Researcher: The target is a HicB-like antitoxin of toxin-antitoxin system domain-containing protein from Deinococci. Its sequence, target: MEKTTPQTIEHLLTLPYKIELYPEPEGGFTALHPELSGCMTQGETVEETLQMLQEAKEIWLETALEMGLQIPEPDSVKPKSRKQG
The binder is an antibody Fv, with the heavy variable domain as HC and the light as LC, each numbered sequentially from its first residue. Starting baseline: VH: EVQLVESGPALVKPTQTLTLTCSFSGFRGDVSFLAESWIRQPPGKALEWLALINESGKSTYITYSSSLKTRLTISKDTSKSQVVLTMTNMDPVDTATYYCARAFYDEDRGSITLYLWGRGTLVTVSS VL: QPVLTQPPSASGTPGQRVTISCSGSSSNIGDYGVSWYQQVPGTAPKLLIYGNNNRASGVPDRFSGSKSATSASLAISGLQSEDEADYYCAASDVSSGDPVVFGGGTKLTVL

Backbone model:
């Protein structure tokens, strides 16, 4: 198996990781990247929450590179099942 | 490059309180998947975990070694990039190198990984 | 009586394969991911393996980890003189409530 070029933080930040955003009953929002386990934030406005999520993603990916974690592909770039018909 | 540096007294008398500071750079501490931890190692002996702190938003999670919890206090000051451990009623058996470390929570494996360690600081407890 | 039990020592010659065991229980290794740390004498520990079998950044592929039931194993193939170090396993333990417990450590000597 041939190894690929090492991933850089600059490249990883261009990848289309999914964003999930949830209004909370008590007010405010929760946002997360489901492909990146534990990468989530809470804020008062949509804009604030998404900005905080971008910062959390950067930290998550930097940590994964430091540890040598296998960084998941975004769901949108994964091969589709052959049984989709 | 992120580094962790421990500081504190090299010598403590029995019964005194030990205060250790871990200084780090570049980390904001607002994420739920990272934490800081203290570990000690008596000379020639095994590693022993002491405490862990995570601060995320307004929430703070702290866990202490079950065997030492009545003697330990950990706190974090993100504005100073510092984590502080205090340990009361020191005894000669507490002589050890004390390490701070940064931890990552791996929810997929149910594990906590100490992926970055300071150089350690030796604390001797002697009359 | 450490919660995680390792042999106190291991040895091998250059080029050999050596394994280091870590025995636990259902309250730790059985349900939680195992990490392994290398400590060269006089230095701080460094991460080798996390999540049972994943190598940390910069760790040669001759190091590998595995887990079966309530035991874990660190294997070092193609043993080299620089592998002489202390090795510690670690995992969470629900019985004590401690999120990190270490094994007693194994001193590896390269003959």
């Amino acid at each position: 198996m041939e190894k690929t070029t090492p991933q850089t933080i600059e490249h990883l930040l261009t990848l289309p990781y999914k964003i999930e955003l949830y209004p909370e009953p008590e007010g405010g929002f929760t946002a997360l990247h489901p492909e990146l386990s534990g990468c989530m934030t809470q804020g008062e406005t949509v804009e604030e929450t998404l900005q905080m999520l971008q910062e959390a993603k950067e930290i998550w990916l930097e940590t994964a590179l430091e540890m040598g974690l296998q960084i998941p592909e975004p769901d949108s770039v994964k091969p589709k099942s052959r049984k989709q018909g | 490059e992120v580094q962790l540096v421990e500081s504190g007294p090299a010598l403590v008398k029995p019964t005194q309180t030990l205060t250790l500071t871990c200084s780090f750079s570049g980390f904001r501490g607002d994420v739920s998947f990272l934490a800081e931890s203290w570990i000690r190692q008596p000379p020639g002996k095994a590693l022993e975990w002491l405490a862990l702190i995570n601060e995320s938003g307004k929430s703070t999670y702290i866990t202490y070694s079950s065997s030492l919890k009545t003697r330990l206090t950990i706190s974090k000051d993100t504005s100073k990039s510092q984590v502080v451990l205090t340990m009361t009623n020191m005894d000669p058996v507490d002589t050890a190198t004390y390490y701070c470390a940064r931890a990552f929570y791996d929810e997929d494996r149910g594990s906590i990984t100490l992926y970055l360690w300071g150089r350690g600081t030796l604390v001797t407890v002697s009359s | 009586q450490p919660v995680l039990t390792q042999p106190p020592s291991a040895s091998g010659t250059p080029g050999q394969r050596v394994t280091i065991s870590c025995s636990g229980s259902s309250s730790n290794i059985g349900d939680y991911g195992v990490s392994w740390y290398q400590q060269v004498p006089g230095t701080a520990p460094k991460l080798l393996i996390y999540g049972n079998n994943n190598r940390a950044s910069g760790v040669p592929d001759r190091f590998s980890g595995s887990k079966s039931a309530t035991s874990a194993s660190l294997a070092i193939s193609g043993l080299q003189s620089e592998d002489e170090a202390d090795y510690y396993c670690a995992a969470s333990d629900v019985s004590s409530g401690d999120p990190v417990v270490f094994g007693g450590g194994t001193k590896l000597t390269v003959l």

Modeller: All structures and binding changes discussed here are a computational model's predictions, not experimental observations.

Researcher: The first candidate is HC p.Tyr115Phe, in CDR-H3. What does Tyr115 touch in the baseline, and what happens without its hydroxyl?

Modeller: The baseline has no reliably predicted placement on the target, so no contacts can be assigned to Tyr115. Predicted affinity is essentially unchanged, and the baseline stays as it is. In the candidate, Phe115 sits against target Thr63, Glu66 and Met67, near the end of a helix. The ring may matter more here than the hydroxyl, since losing the hydroxyl costs nothing noticeable.

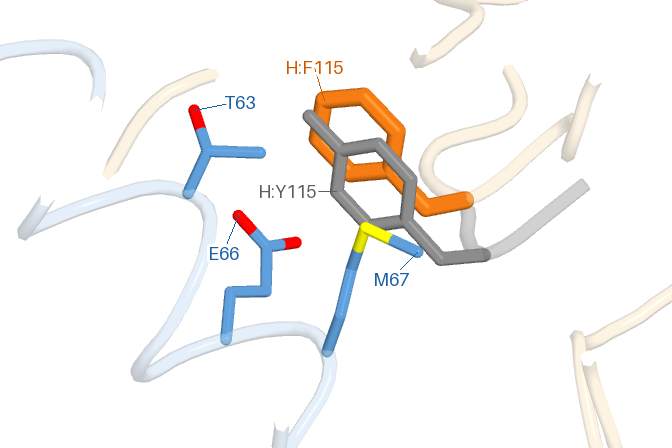
HC p.Tyr115Phe beside target Thr63, Glu66 and Met67, with the old side chain gray, the new one orange and the target's residues blue. These views use one predicted model apiece and draw its polar contacts as dashes; only those that persist from model to model count as bonds in the text.

Researcher: Next is HC p.Glu107Gly, also in CDR-H3. It removes a negative charge and the whole side chain. Does Glu107 have a known role?

Modeller: None that can be read from the baseline, which still lacks a dependable pose. The mutation is predicted to be neutral, so Glu107 stays. Gly107 has no dependable contacts either, so the model offers no structural explanation.

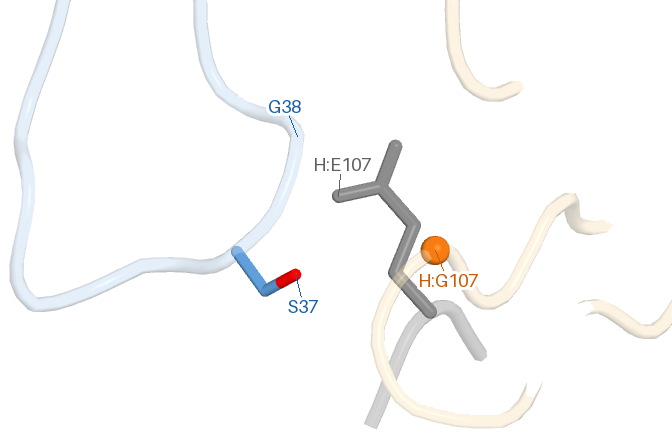
HC p.Glu107Gly, shown with target Ser37 and Gly38.

Researcher: Then HC p.Phe33His in CDR-H1 exchanges a greasy aromatic ring for a more polar one. Again, I assume the old contacts are unclear?

Modeller: They are. The candidate shows a predicted loss of affinity, and Phe33 is kept. His33 isn't placed reliably either, so any reason is tentative: a polar ring may be less at home in a spot that favors a hydrophobic one.

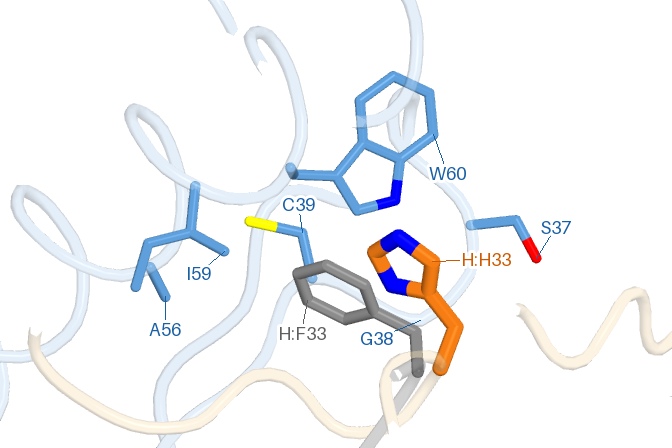
HC p.Phe33His, shown with target Ser37, Gly38, Cys39, Ala56, Ile59 and Trp60.

Researcher: HC p.Leu116Arg puts a positive charge near the end of CDR-H3, in place of a hydrophobic residue with no assignable contacts. What does the model say?

Modeller: Predicted affinity increases, and Arg116 joins the baseline. Arg116 now forms a salt bridge with target Glu66 and packs against it. The likely reason is charge: the positive arginine complements the negative glutamate, which leucine cannot do.

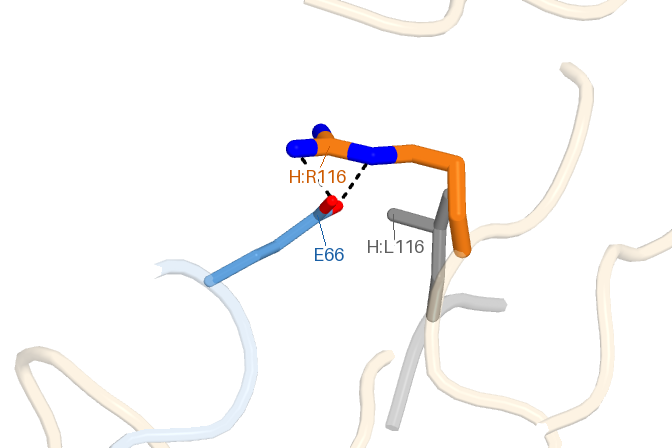
HC p.Leu116Arg beside target Glu66.

Researcher: With Arg116 in place, the next candidate is HC p.Gly29Val in CDR-H1. Glycine has no side chain; does it touch the target at all?

Modeller: Gly29 makes no lasting contact. Val29 reaches target Glu55, on a helix, yet the predicted affinity hardly moves, so Gly29 remains. A small hydrophobic side chain probably gains little from a charged neighbor alone.

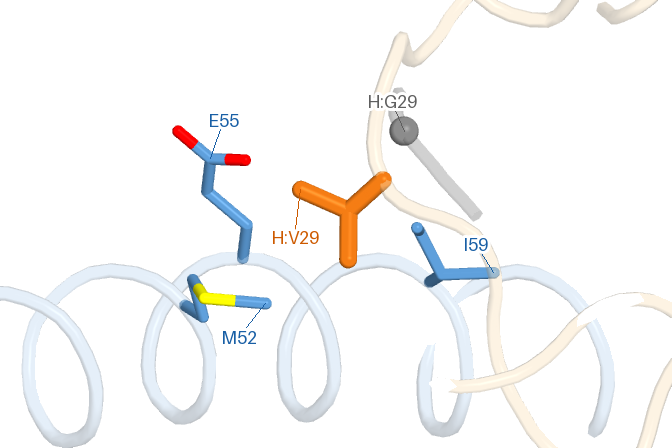
HC p.Gly29Val near target Met52, Glu55 and Ile59.

Researcher: On the light chain, LC p.Tyr50Trp enlarges an aromatic framework residue. Tyr50 packs against target Met67 and Leu69, and its side chain hydrogen-bonds to the backbone of Leu69. Is the larger ring useful?

Modeller: The model sees no meaningful difference, and Tyr50 stays. Trp50 still packs against Met67 and Leu69, but its side chain hydrogen-bonds to the backbone of Met67 instead. Nearby, LC Ser57 shifts its backbone-to-backbone hydrogen bond from Met67 to Glu66 and packs against Glu66. The two aromatic residues seem interchangeable here, as each combines packing with a hydrogen bond.

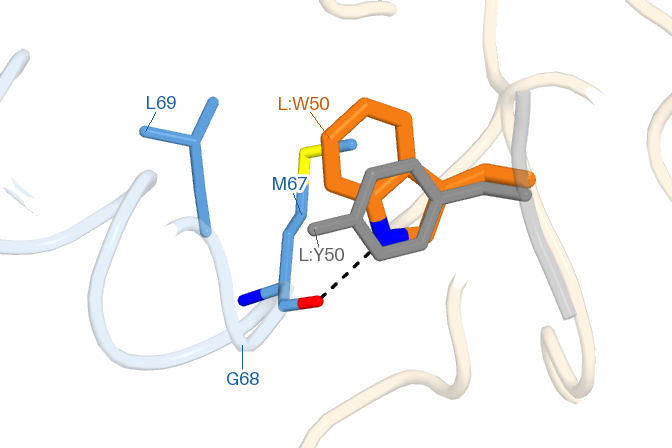
LC p.Tyr50Trp beside target Met67, Gly68 and Leu69.

Researcher: HC p.Thr113Gln lengthens a polar side chain in CDR-H3. Thr113 rests against target Met67. Does extra reach help?

Modeller: It is predicted to leave binding where it was, so Thr113 is retained. Gln113 also rests against Met67 and finds no additional partner. One polar side chain has replaced another in the same contact, which fits the flat result.

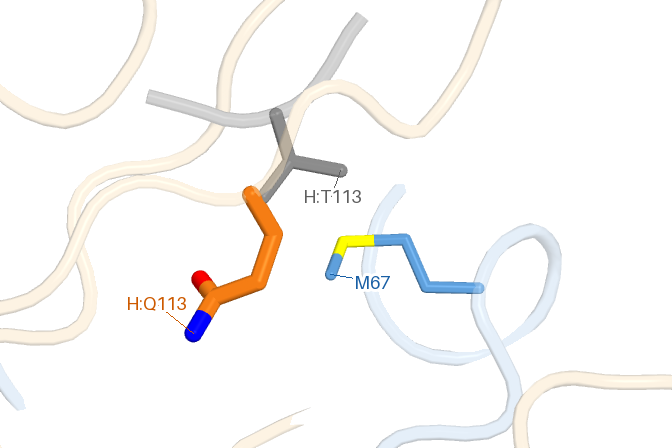
HC p.Thr113Gln beside target Met67.

Researcher: HC p.Val31Leu is a modest enlargement in CDR-H1. Val31 packs against target Ala56 and Ile59 on the helix. Is there room for leucine?

Modeller: The mutation is predicted to destabilize the complex, and Val31 is kept. The model also loses its dependable placement of the binder, so Leu31's contacts cannot be read. The extra bulk may be poorly tolerated, but that is only an inference from size.

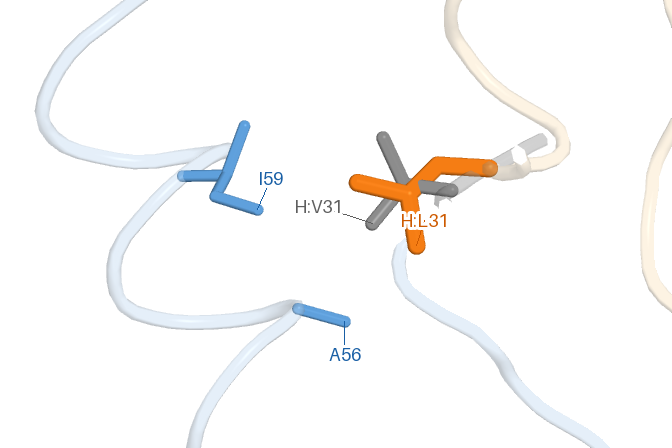
HC p.Val31Leu beside target Ala56 and Ile59.

Researcher: Back to position 29, this time with HC p.Gly29Leu. The baseline glycine still has no steady contact, and valine there made no difference. Does leucine behave differently?

Modeller: It does: there is a predicted gain, and Leu29 enters the baseline. It packs against target Met52, Glu55, Ala56 and Ile59, whereas valine reached only Glu55. Leucine's longer hydrophobic side chain probably lets it cover more of the helix's nonpolar surface.

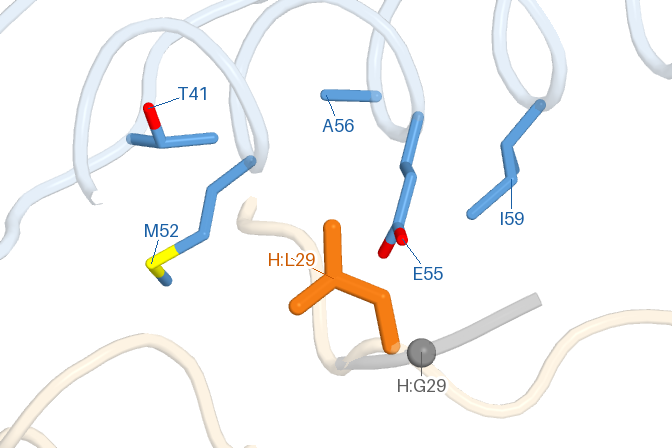
HC p.Gly29Leu near target Thr41, Met52, Glu55, Ala56 and Ile59.

Researcher: HC p.Leu34Thr replaces a hydrophobic CDR-H1 residue with a smaller, polar one. Leu34 has only slight contact with target Ile59 and Thr63. Is it expendable?

Modeller: Apparently not. Predicted affinity decreases, so Leu34 stays. Thr34 keeps a faint contact with Thr63 but loses Ile59, and neighboring HC Phe33 no longer packs against target Gly38. The loss of hydrophobic bulk may explain part of this, perhaps through its effect on Phe33.

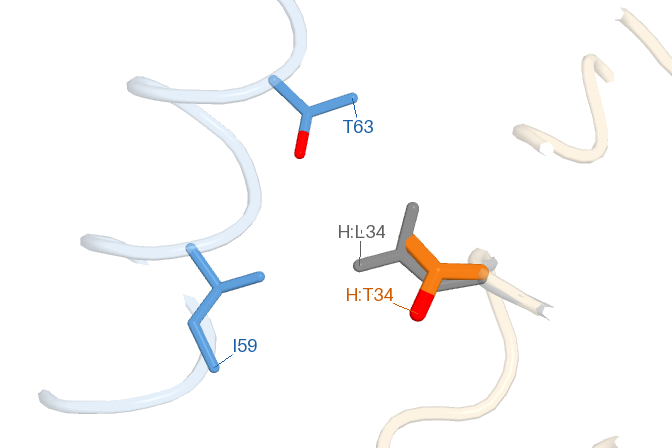
HC p.Leu34Thr near target Ile59 and Thr63.

Researcher: Position 115 returns with HC p.Tyr115Trp. In the baseline, Tyr115 now clearly packs against target Thr63, Glu66 and Met67. Could a bigger aromatic ring do more?

Modeller: The candidate has a predicted loss, and Tyr115 remains. Trp115 touches the same three residues, so the list of contacts does not account for the drop. Tryptophan's greater size may suit the site less well, but that is a guess.

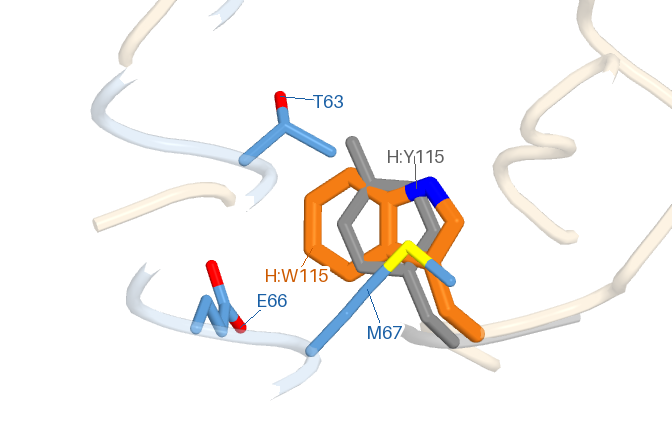
HC p.Tyr115Trp beside target Thr63, Glu66 and Met67.

Researcher: HC p.Arg116Leu restores the original leucine, now alongside Leu29. Arg116 holds a salt bridge with target Glu66. Is that still worth having?

Modeller: Yes, by this prediction: the reversal destabilizes the complex, and Arg116 is retained. With Leu116, the binder no longer has a dependable placement. Removing the positive charge removes the partner for Glu66, which agrees with the earlier gain from arginine.

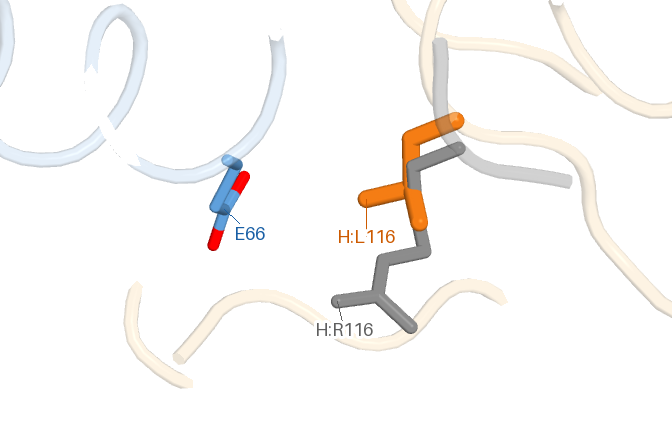
HC p.Arg116Leu beside target Glu66.

Researcher: Perhaps a polar, uncharged residue is enough. HC p.Arg116Asn gives up the salt bridge with Glu66 but could still hydrogen-bond. How does it compare?

Modeller: It falls short of the baseline in predicted affinity, so arginine stays. Asn116 does form a hydrogen bond to Glu66. That contact alone does not make up for the lost charge pairing, probably because asparagine is neutral.

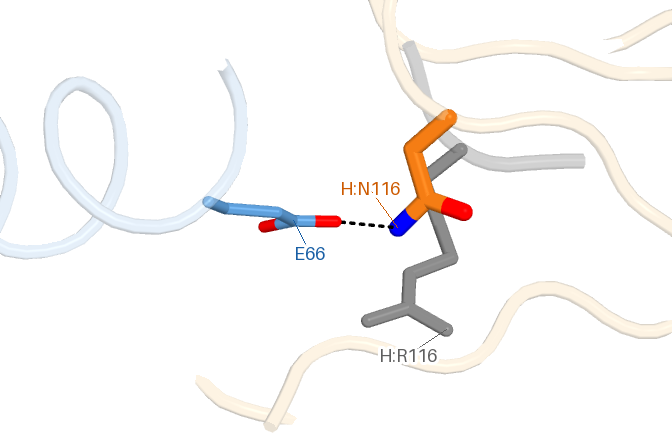
HC p.Arg116Asn beside target Glu66.

Researcher: In CDR-L2, LC p.Ser57Pro affects a residue whose backbone hydrogen-bonds to the backbone of target Met67. What does proline do to that link?

Modeller: The link disappears and predicted affinity decreases, leaving Ser57 in the baseline. Pro57 packs against Glu66, Met67 and Gly68, so it gains side-chain contact without an overall benefit. Proline's backbone has less capacity for hydrogen bonding, which likely contributes to the loss.

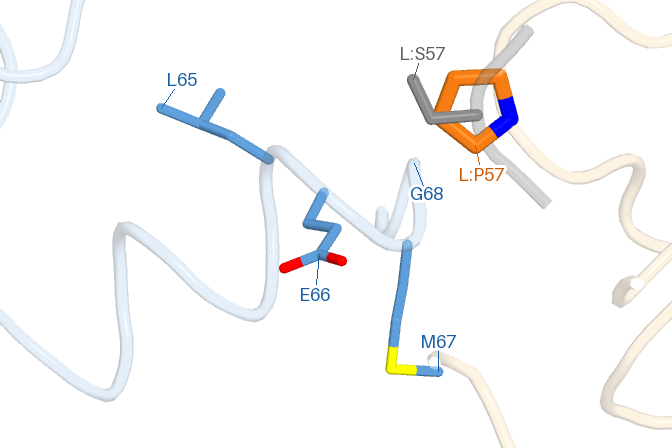
LC p.Ser57Pro near target Leu65, Glu66, Met67 and Gly68.

Researcher: HC p.Ser56Phe places a large aromatic ring in CDR-H2, where serine makes no steady contact. Does the ring find a surface?

Modeller: It does, and the mutation is predicted to stabilize the complex. Phe56 becomes part of the baseline, packing against target Met40, Thr41 and Gln42 on a strand. A large hydrophobic ring can reach and cover a surface that the small, polar serine leaves open.

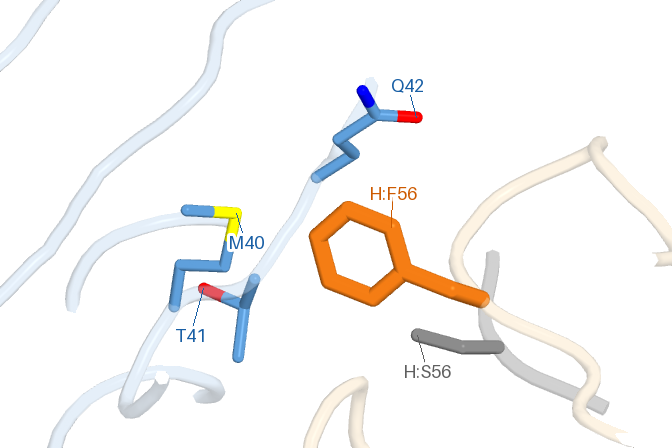
HC p.Ser56Phe near target Met40, Thr41 and Gln42.

Researcher: Is aromaticity needed there, or only hydrophobic bulk? HC p.Phe56Leu tests that against Phe56's packing on Met40, Thr41 and Gln42.

Modeller: Leucine is the weaker choice in the model, with a predicted loss, so Phe56 stays. Leu56 makes only slight contact with Met40 and Gln42 and none with Thr41. Its smaller, non-aromatic side chain probably covers less of the strand.

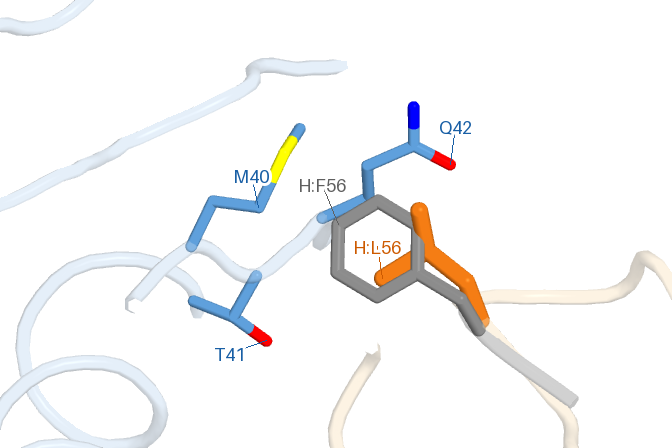
HC p.Phe56Leu near target Met40, Thr41 and Gln42.

Researcher: The next candidate combines three mutations: HC p.Asp30Glu/HC p.Thr113Leu/LC p.Ser57Leu. Asp30 has no steady target contact, Thr113 packs against Met67, and Ser57 has its backbone hydrogen bond to Met67. What happens to the set?

Modeller: Together they give a predicted gain, and all three are carried forward. Glu30 still has no steady contact, and Leu113 still packs against Met67. Leu57 keeps the backbone hydrogen bond and adds packing against Glu66 and Met67, while the side chain of LC Tyr50 gains a hydrogen bond to the backbone of target Gln70. Added hydrophobic contact around Met67 is a plausible reason, but the three mutations are not tested separately, so none can take the credit.

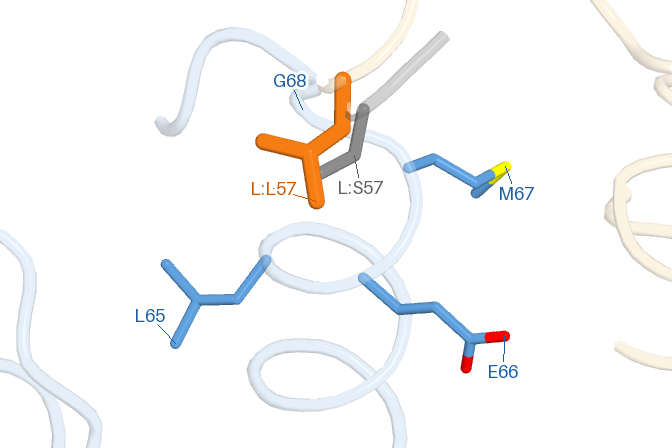
LC p.Ser57Leu near target Leu65, Glu66, Met67 and Gly68.

Researcher: HC p.Ser32Pro, in CDR-H1, gives up a side-chain hydrogen bond to the backbone of target Gly38. Is that a bad trade?

Modeller: The model favors it: predicted affinity increases, and Pro32 joins the baseline. It packs against target Met40, and LC Leu47 now packs against Met67. Hydrophobic contact with Met40 may outweigh the lost hydrogen bond, though the shift at Leu47 could also contribute.

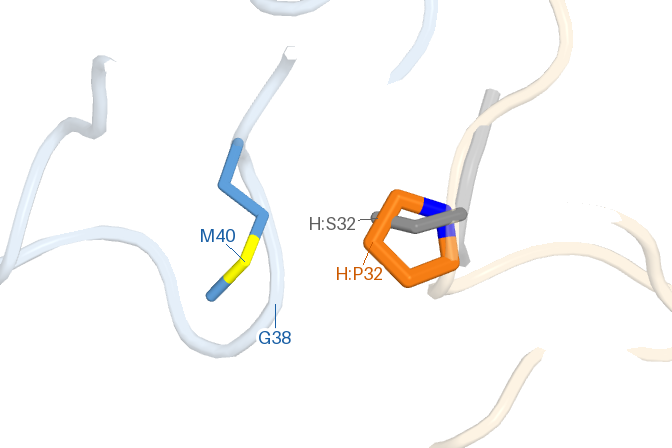
HC p.Ser32Pro near target Gly38 and Met40.

Researcher: So which candidate is best overall?

Modeller: This last one, carrying HC p.Gly29Leu/p.Asp30Glu/p.Ser32Pro/p.Ser56Phe/p.Thr113Leu/p.Leu116Arg and LC p.Ser57Leu. Its predicted gain over the starting design is large, and the model now places it confidently on the target.
Final design: VH: EVQLVESGPALVKPTQTLTLTCSFSGFRLEVPFLAESWIRQPPGKALEWLALINEFGKSTYITYSSSLKTRLTISKDTSKSQVVLTMTNMDPVDTATYYCARAFYDEDRGSILLYRWGRGTLVTVSS VL: QPVLTQPPSASGTPGQRVTISCSGSSSNIGDYGVSWYQQVPGTAPKLLIYGNNNRALGVPDRFSGSKSATSASLAISGLQSEDEADYYCAASDVSSGDPVVFGGGTKLTVL

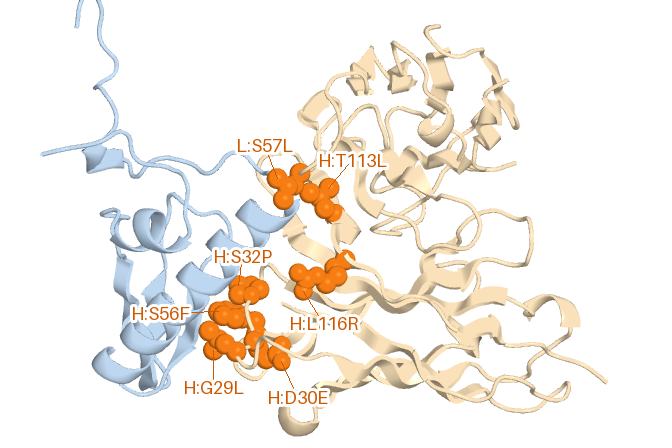
The whole final complex, with the target pale blue, the binder pale orange and the side chains that differ from the start as orange spheres.

Researcher: What does this target want from a binder?

Modeller: The predictions favor hydrophobic side chains over the target's helix, with one well-placed positive charge. In CDR-H1, leucine at HC 29 covers Met52, Glu55, Ala56 and Ile59, while valine gains nothing. Val31 and Leu34 are best kept, as is Phe33, which packs against Gly38, Cys39, Ile59 and Trp60. Proline at HC 32 suits Met40.

In CDR-H2, position 56 favors phenylalanine against the strand at Met40 to Gln42; serine and leucine both do worse. In CDR-H3, position 116 calls for arginine to pair with Glu66, because neither leucine nor asparagine replaces it. Position 115 accepts tyrosine or, in the starting design, phenylalanine, but not tryptophan. Phe104, packed against Trp60, Thr63, Met67 and Leu69, and Asp108, hydrogen-bonded to Ser37, also belong to the final interface, though no mutation tests them.

On the light chain, Tyr50 combines packing with hydrogen bonds to the target's backbone, and tryptophan does about as well. Position 57 should keep its backbone hydrogen bond to Met67, so proline is best avoided. Leucine at LC 57 and HC 113 looks favorable, but only as part of the triple mutation.